Student: Which surface does this nanobody cover on its target, a Pseudomonas outer membrane protein assembly factor BamE domain-containing protein?

Target: MSRLSFLGAGVLGCVAACTNLSSTYRDEPLVAQVHKGMSIEQVRQIGGEPLRTSPRNVSPGSCDDYRLSGVQPYHVAFDADGRVAARGFINCEAFERADYQRLHPVREGGY

Starting nanobody: EVQLVESGGGVVQPGGSLRLSCVASRITVSSRGMAWYRQTPGNQRDWLATIIKDGSTYYADSVKGRFTVSRDNAKNTVYLQMNSLRPEDTALYYCRDNTNGYWGQGTLVTVSS

Structure prediction before any mutation:
């Protein structure tokens, strides 16, 4: 019976839709050229004006939202000194959630 | 129309030097970040060096100390000085306007004994 094989093929199709974003956007200046410690001004000279800037509330600093190639959310987060602290392929709202979870991890269950 | 034209590529022996040029039209190189990338067959482009508006420069680890990016604002030109060239530096070299995403056509560098 191919029931499980059919469902497995559907699951594989979903997995195949997940791409390596670092490779796909390798040429983008924000991905290739921005690194930890850069100032806000340096990042904006590399990647241009962000779509918006938001204050960080979980950690001190700010977060800039970008859209790579018009479609892919990308954030650059700055610390209290205005230096790059984090960046990645999510928007600033999602980054704030991740930052909260990092600082407030669920206790390891167990007996 | 915006054009970036690379030149200065050629064949050079290991340990040699080349200077690549990128002449821009209809944009001003001193008003934005300009970068150099290279590509070998079958691979994605790799970033090498960037010069930004204030003149600061940044380099990939693989070329730091051997390559220098600079510009001549009067000629609207960005340069890549490549020293101590190695066979693995053989590639097609591109310049890029970081702000608007324009690419040049590339200039071929071959490092061969």
């Amino acid at each position: 019976m191919s029931r499980l094989s059919f469902l497995g093929a559907g699951v594989l199709g979903c997995v195949a839709a997940c791409t390596n974003l670092s490779s796909t956007y390798r040429d983008e200046p924000l991905v290739a050229q921005v690194h930890k410690g850069m100032s806000i001004e340096q990042v904006r000279q590399i990647g241009g004006e962000p779509l918006r800037t938001s204050p960080r509330n979980v950690s001190p600093g700010s977060c800039d939202d970008y859209r790579l190639s018009g479609v892919q959310p990308y954030h650059v987060a700055f610390d209290a000194d205005g230096r790059v602290a984090a960046r990645g392929f999510i928007n600033c709202e999602a980054f704030e959630r991740a930052d909260y979870q990092r600082l407030h991890p669920v206790r390891e269950g167990g007996y | 129309e915006v054009q970036l034209v690379e030149s200065g590529g050629g064949v050079v022996q290991p340990g040699g030097s080349l200077r690549l040029s990128c002449v821009a039209s209809r944009i001003t190189v001193s008003s934005r970040g300009m970068a150099w990338y290279r590509q070998t067959p079958g691979n994605q482009r790799d970033w090498l060096a960037t010069i930004i508006k204030d003149g600061s420069t940044y380099y990939a680890d693989s070329v730091k100390g051997r390559f220098t990016v600079s510009r001549d604002n009067a000629k609207n030109t960005v340069y890549l000085q490549m020293n101590s060239l190695r066979p693995e530096d053989t590639a097609l070299y591109y310049c890029r306007d970081n702000t608007n995403g324009y690419w040049g056509q590339g200039t071929l560098v071959t490092v061969s004994s």

Tutor: It covers short helices and adjoining loops. The binder's framework meets target Arg26 and Asp27, CDR3 lies over target Pro29 and Gln33, and CDR2 reaches target Met38, Gln42 and Gln45. Numbering is sequential along each chain, with no antibody scheme. Every structure and binding outcome here is computed, not measured.

Student: Each round changes the parent, the best binder so far. What does Gly33Gln do in CDR1?

Tutor: It is predicted to be very harmful. The glycine only grazes target Gln45, and the variant has no reliable pose. A long side chain may not fit here.

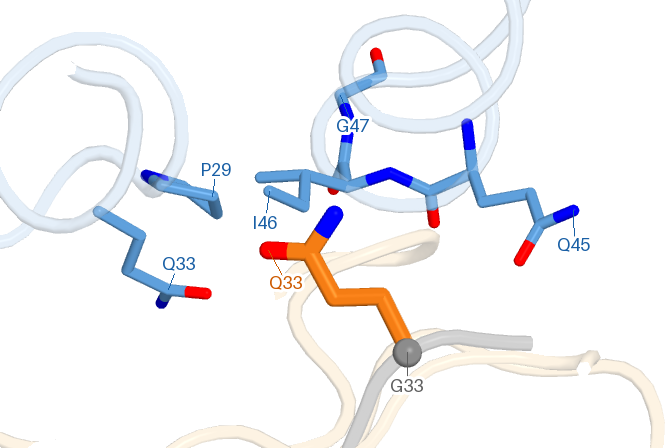
Gly33Gln overlaid on the parent's pose near target Gln45 and Ile46, with the old side chain gray, the new orange and target residues blue. Only one of the repeated predictions is pictured each time, with dashes for its possible hydrogen bonds; some don't hold up in repeat predictions, and the text doesn't count them.

Student: And Thr50Asn, in CDR2?

Tutor: Predicted binding is reduced. The threonine both hydrogen-bonds to and packs against target Gln33. Asparagine leaves the pose uncertain, perhaps because its amide cannot do both jobs.

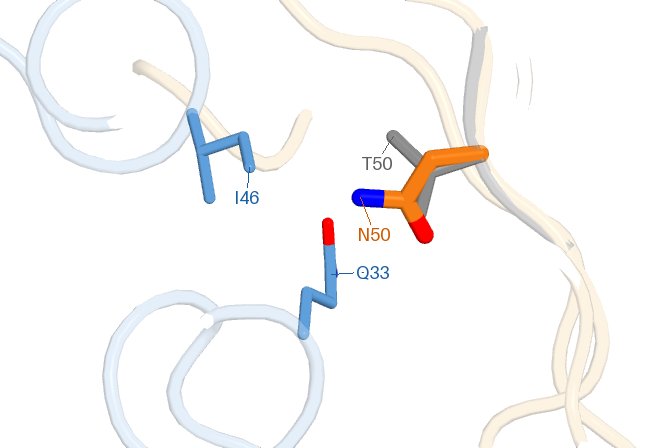
Thr50Asn overlaid on the parent's pose near target Gln33 and Ile46.

Student: What about Asp54Tyr, also in CDR2?

Tutor: Predicted affinity is much lower. The aspartate's backbone hydrogen-bonds to target Gln45, while the variant cannot be placed confidently. Tyrosine might disturb the loop shape behind that bond.

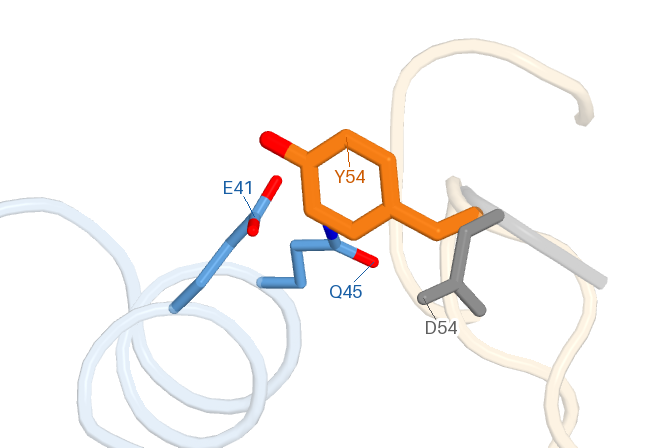
Asp54Tyr overlaid on the parent's pose near target Glu41 and Gln45.

Student: And Asp54Gly?

Tutor: That is computed to be unfavorable, though less severely. Glycine could make the same backbone bond, yet no dependable pose emerges, so bulk alone seems an incomplete explanation.

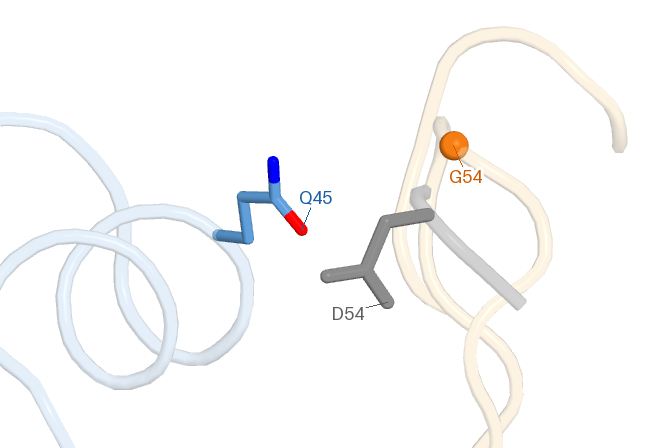
Asp54Gly near target Gln45.

Student: How does Gly33Pro fare?

Tutor: It is expected to be a far weaker binder. The light touch on target Gln45 gives way to an uncertain pose, possibly because proline constrains the backbone and removes its NH.

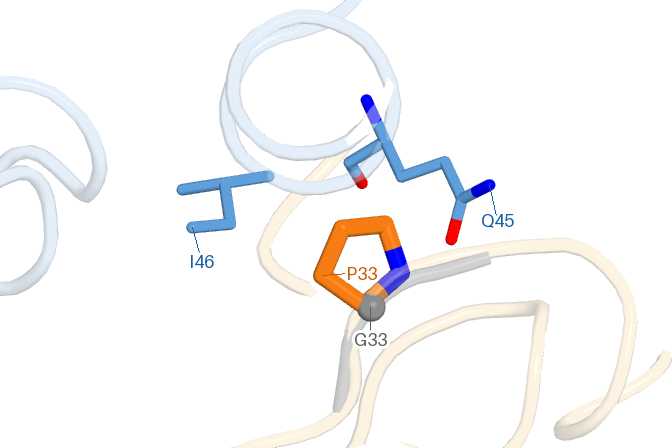
Gly33Pro overlaid on the parent's pose near target Gln45 and Ile46.

Student: What happens with Arg96Glu in CDR3?

Tutor: Predicted binding is sharply reduced. Arginine rests against target Pro29, whereas glutamate yields no trustworthy pose. Nearby target Asp27 and Glu28 may repel it.

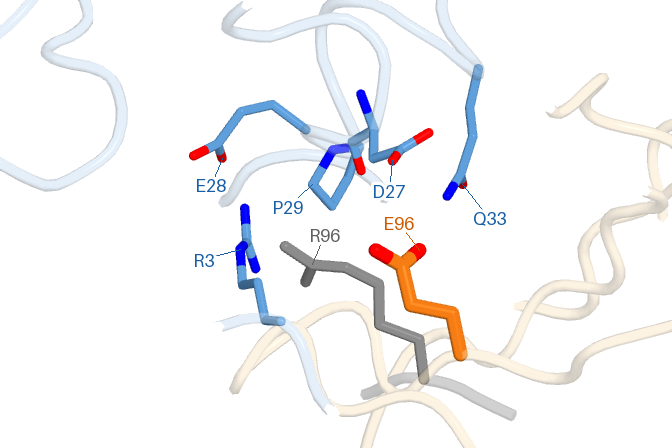
Arg96Glu near target Asp27, Glu28 and Pro29.

Student: And Arg96Tyr?

Tutor: Predicted binding is greatly improved, making this the new parent. Tyrosine also rests on target Pro29, and aromatic rings often stack well on proline. Elsewhere, binder Ile52 gains packing on target Ile46, binder Asn98 a hydrogen bond to that residue's backbone, and binder Asp54 another bond to target Gln45.

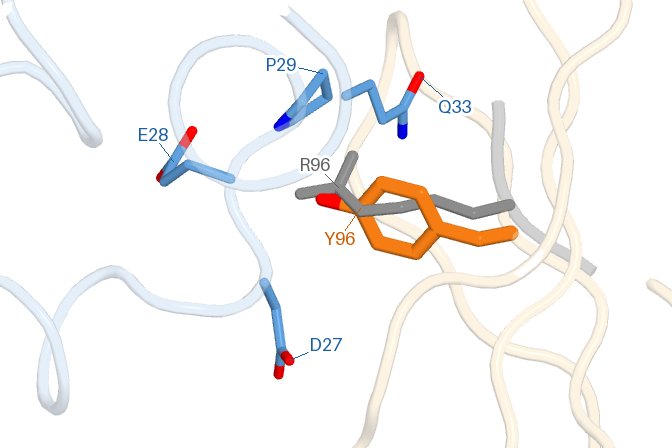
Arg96Tyr near target Asp27, Glu28 and Pro29.

Student: What does Asn98Asp do in CDR3?

Tutor: It is computed to be strongly unfavorable, with no convincing pose. Asparagine packs on target Pro29 and hydrogen-bonds to target Gln33 and the Ile46 backbone. Aspartate has a similar shape, so its charge or missing hydrogen-bond donor probably matters.

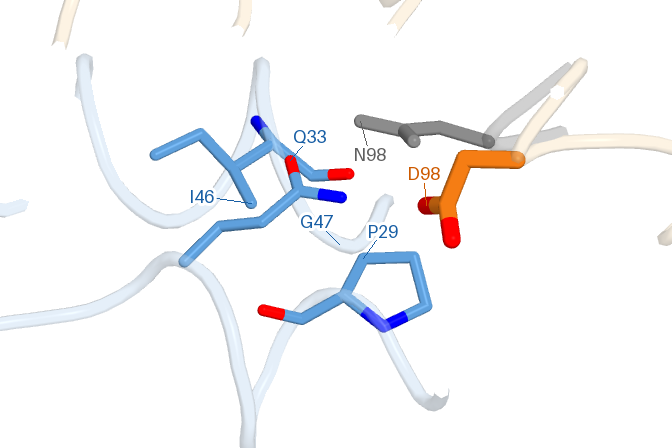
Asn98Asp overlaid on the parent's pose near target Pro29, Gln33 and Ile46.

Student: How about Ile52His in CDR2?

Tutor: Predicted affinity falls steeply. Isoleucine nestles against target Gln45 and Ile46, but the histidine variant has no reliable placement. A polar ring may suit this spot less than a branched hydrocarbon.

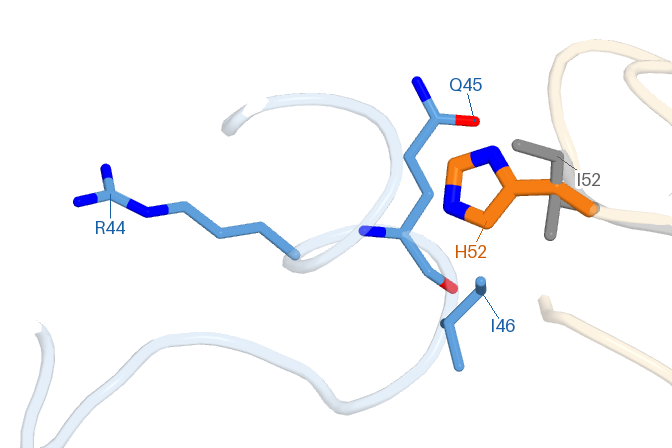
Ile52His overlaid on the parent's pose near target Gln45 and Ile46.

Student: And Tyr58Arg, in the same loop?

Tutor: The change is predicted to be very harmful. Tyrosine covers target Met38 and Gln42 and hydrogen-bonds to the latter. Arginine leaves the pose unresolved, plausibly because a flexible, charged chain cannot replace the ring.

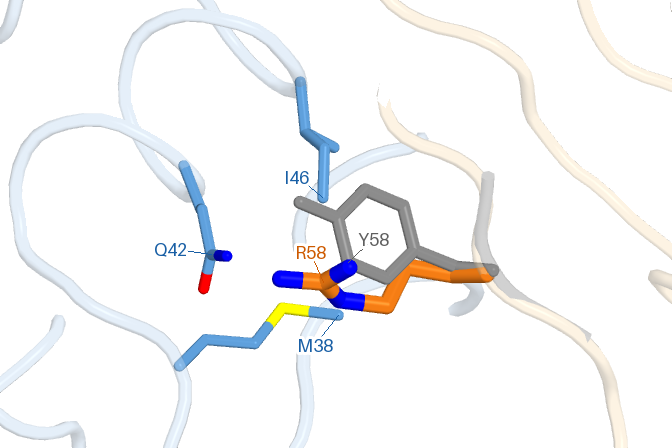
Tyr58Arg overlaid on the parent's pose near target Met38 and Gln42.

Student: What comes of Gly33Ala?

Tutor: It is predicted to be helpful and is carried forward. Alanine brushes target Ile46 as well as Gln45, while binder Asp54 loses packing and a hydrogen bond with target Gln45. Those contacts hardly explain the gain. Perhaps a methyl fills a small gap that accommodates neither glutamine nor proline.

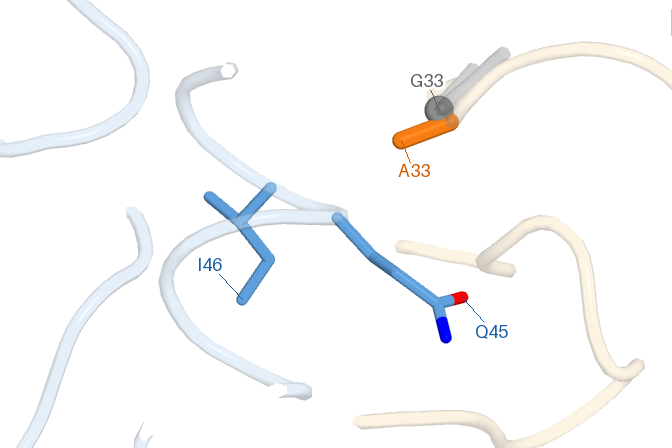
Gly33Ala near target Gln45 and Ile46.

Student: And Asn98Ser?

Tutor: Predicted affinity is far lower. Serine keeps the hydrogen bonds to target Gln33 and Ile46 but no longer packs on target Pro29. Binder Gln44 and Thr99 gain bonds to the target's backbone, while binder Gln44, Arg45 and Ile52 each lose a contact. Hydrogen bonding alone appears insufficient at this position.

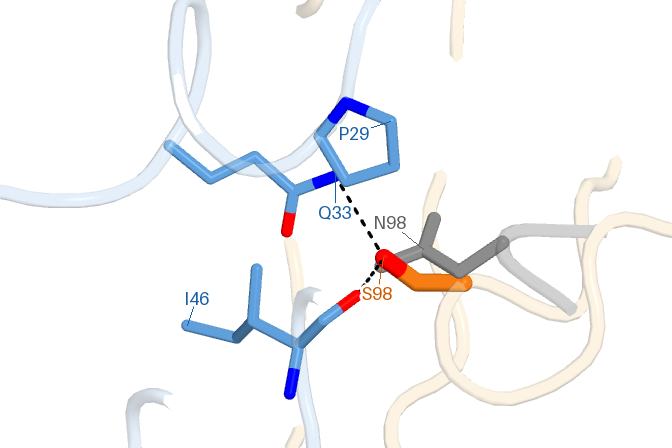
Asn98Ser near target Pro29, Gln33 and Ile46.

Student: What about Tyr96Ile?

Tutor: Expect a weaker binder. Tyrosine lies on target Pro29, whereas isoleucine makes no persistent contact with the target. Reach and a flat face seem to matter more than hydrophobicity alone.

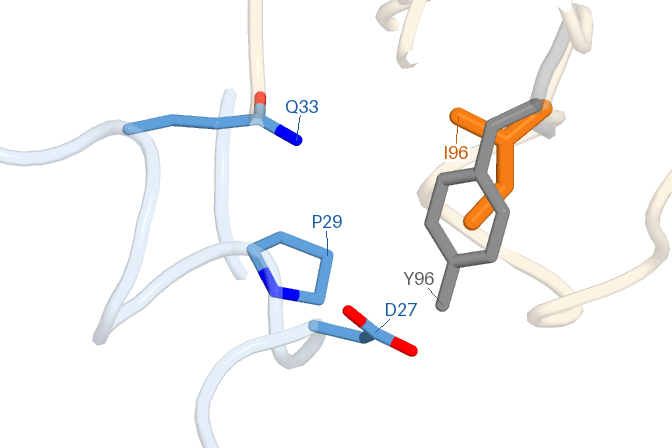
Tyr96Ile near target Asp27 and Pro29.

Student: How does Asn98Gly do?

Tutor: Predicted binding is heavily reduced, and the pose is uncertain. Glycine has no side chain to bridge target Pro29, Gln33 and Ile46 as asparagine does.

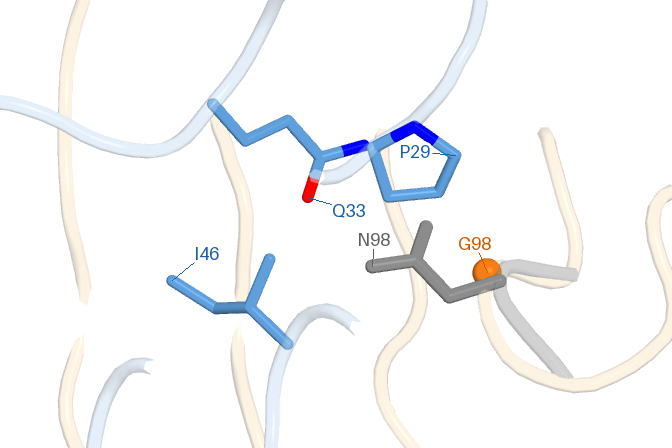
Asn98Gly overlaid on the parent's pose near target Pro29, Gln33 and Ile46.

Student: And Asp54Thr?

Tutor: It is computed to be highly unfavorable, with no confident placement to show whether the backbone bond to target Gln45 survives. Since tyrosine and glycine also fare worse, aspartate may help shape the loop, though the contacts do not establish that.

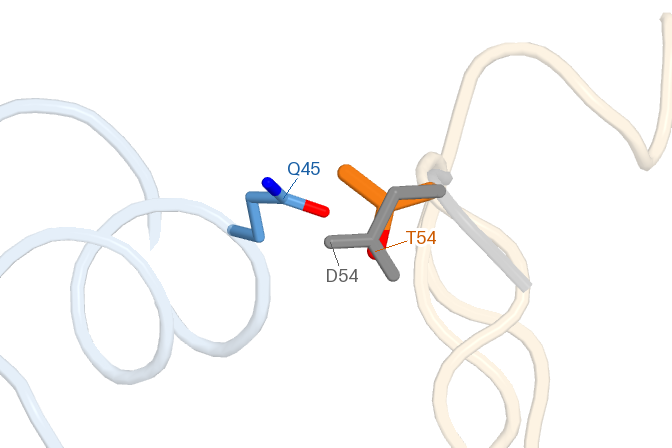
Asp54Thr overlaid on the parent's pose near target Gln45.

Student: What does Thr50Ala do?

Tutor: It is expected to be a much weaker binder, lacking a dependable pose. Alanine removes the hydroxyl that bonds to target Gln33 and offers less packing. That may be why it costs more than asparagine, which is at least polar.

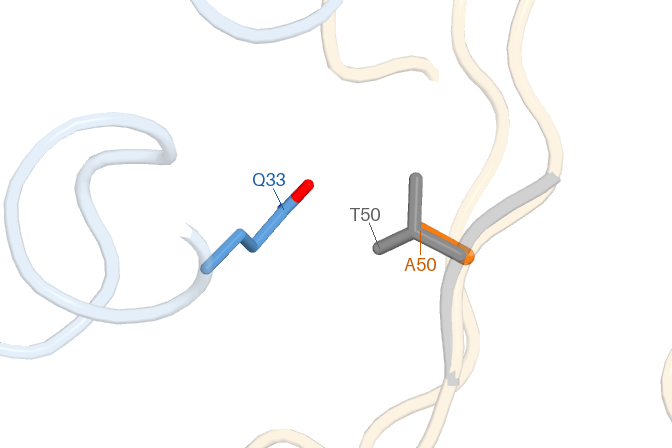
Thr50Ala overlaid on the parent's pose near target Gln33.

Student: And Tyr58Phe?

Tutor: Predicted affinity is higher, so this becomes the parent. Phenylalanine still covers target Met38 and Gln42 but gives up the hydrogen bond, and binder Gln44 stops packing on target Ser23. Lost contacts do not explain a gain, but together with the arginine result they suggest the ring is what counts.

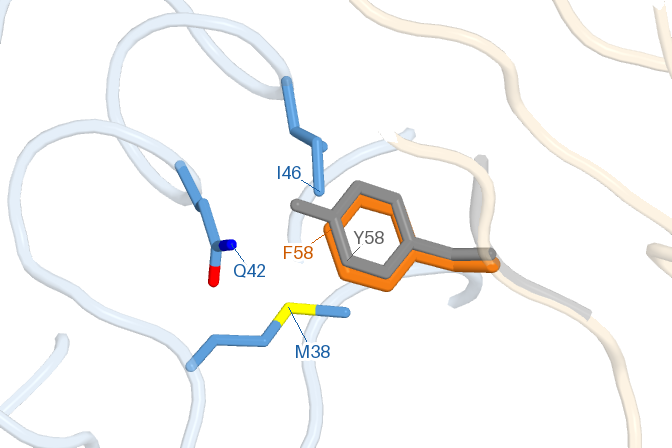
Tyr58Phe near target Met38, Gln42 and Ile46.

Student: Which design is best overall?

Tutor: Gly33Ala + Tyr58Phe + Arg96Tyr, with a confidently modelled interface and predicted binding greatly improved over the start.

Its sequence: EVQLVESGGGVVQPGGSLRLSCVASRITVSSRAMAWYRQTPGNQRDWLATIIKDGSTFYADSVKGRFTVSRDNAKNTVYLQMNSLRPEDTALYYCYDNTNGYWGQGTLVTVSS

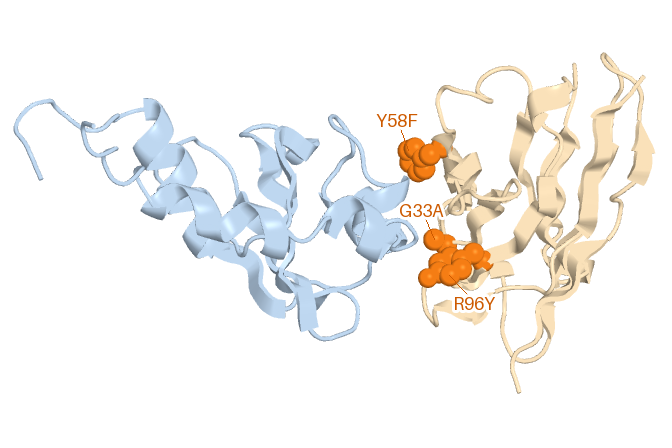
The final complex, with the target pale blue, the binder pale orange and side chains differing from the start as orange spheres.

Student: So what does this target want from a binder?

Tutor: The predictions favor aromatic rings at two binder positions: tyrosine at 96 on target Pro29, the largest gain, and phenylalanine at 58 over target Met38 and Gln42. Between them, they favor the binder's neutral polar Thr50 and Asn98, which both pack and hydrogen-bond around target Gln33. Near target Gln45 and Ile46, they prefer the binder's small Ala33, branched Ile52 and original Asp54.

The framework also contributes in the model, although no round tests it. Binder Arg45 and Asp46 form salt bridges with target Asp27 and Arg26 respectively, and binder Tyr37, Trp47 and Trp103 add packing.

In the binder, the predictions argue against acids at 96 or 98, shorter side chains at 50 or 98, glutamine or proline at 33, histidine at 52 and arginine at 58.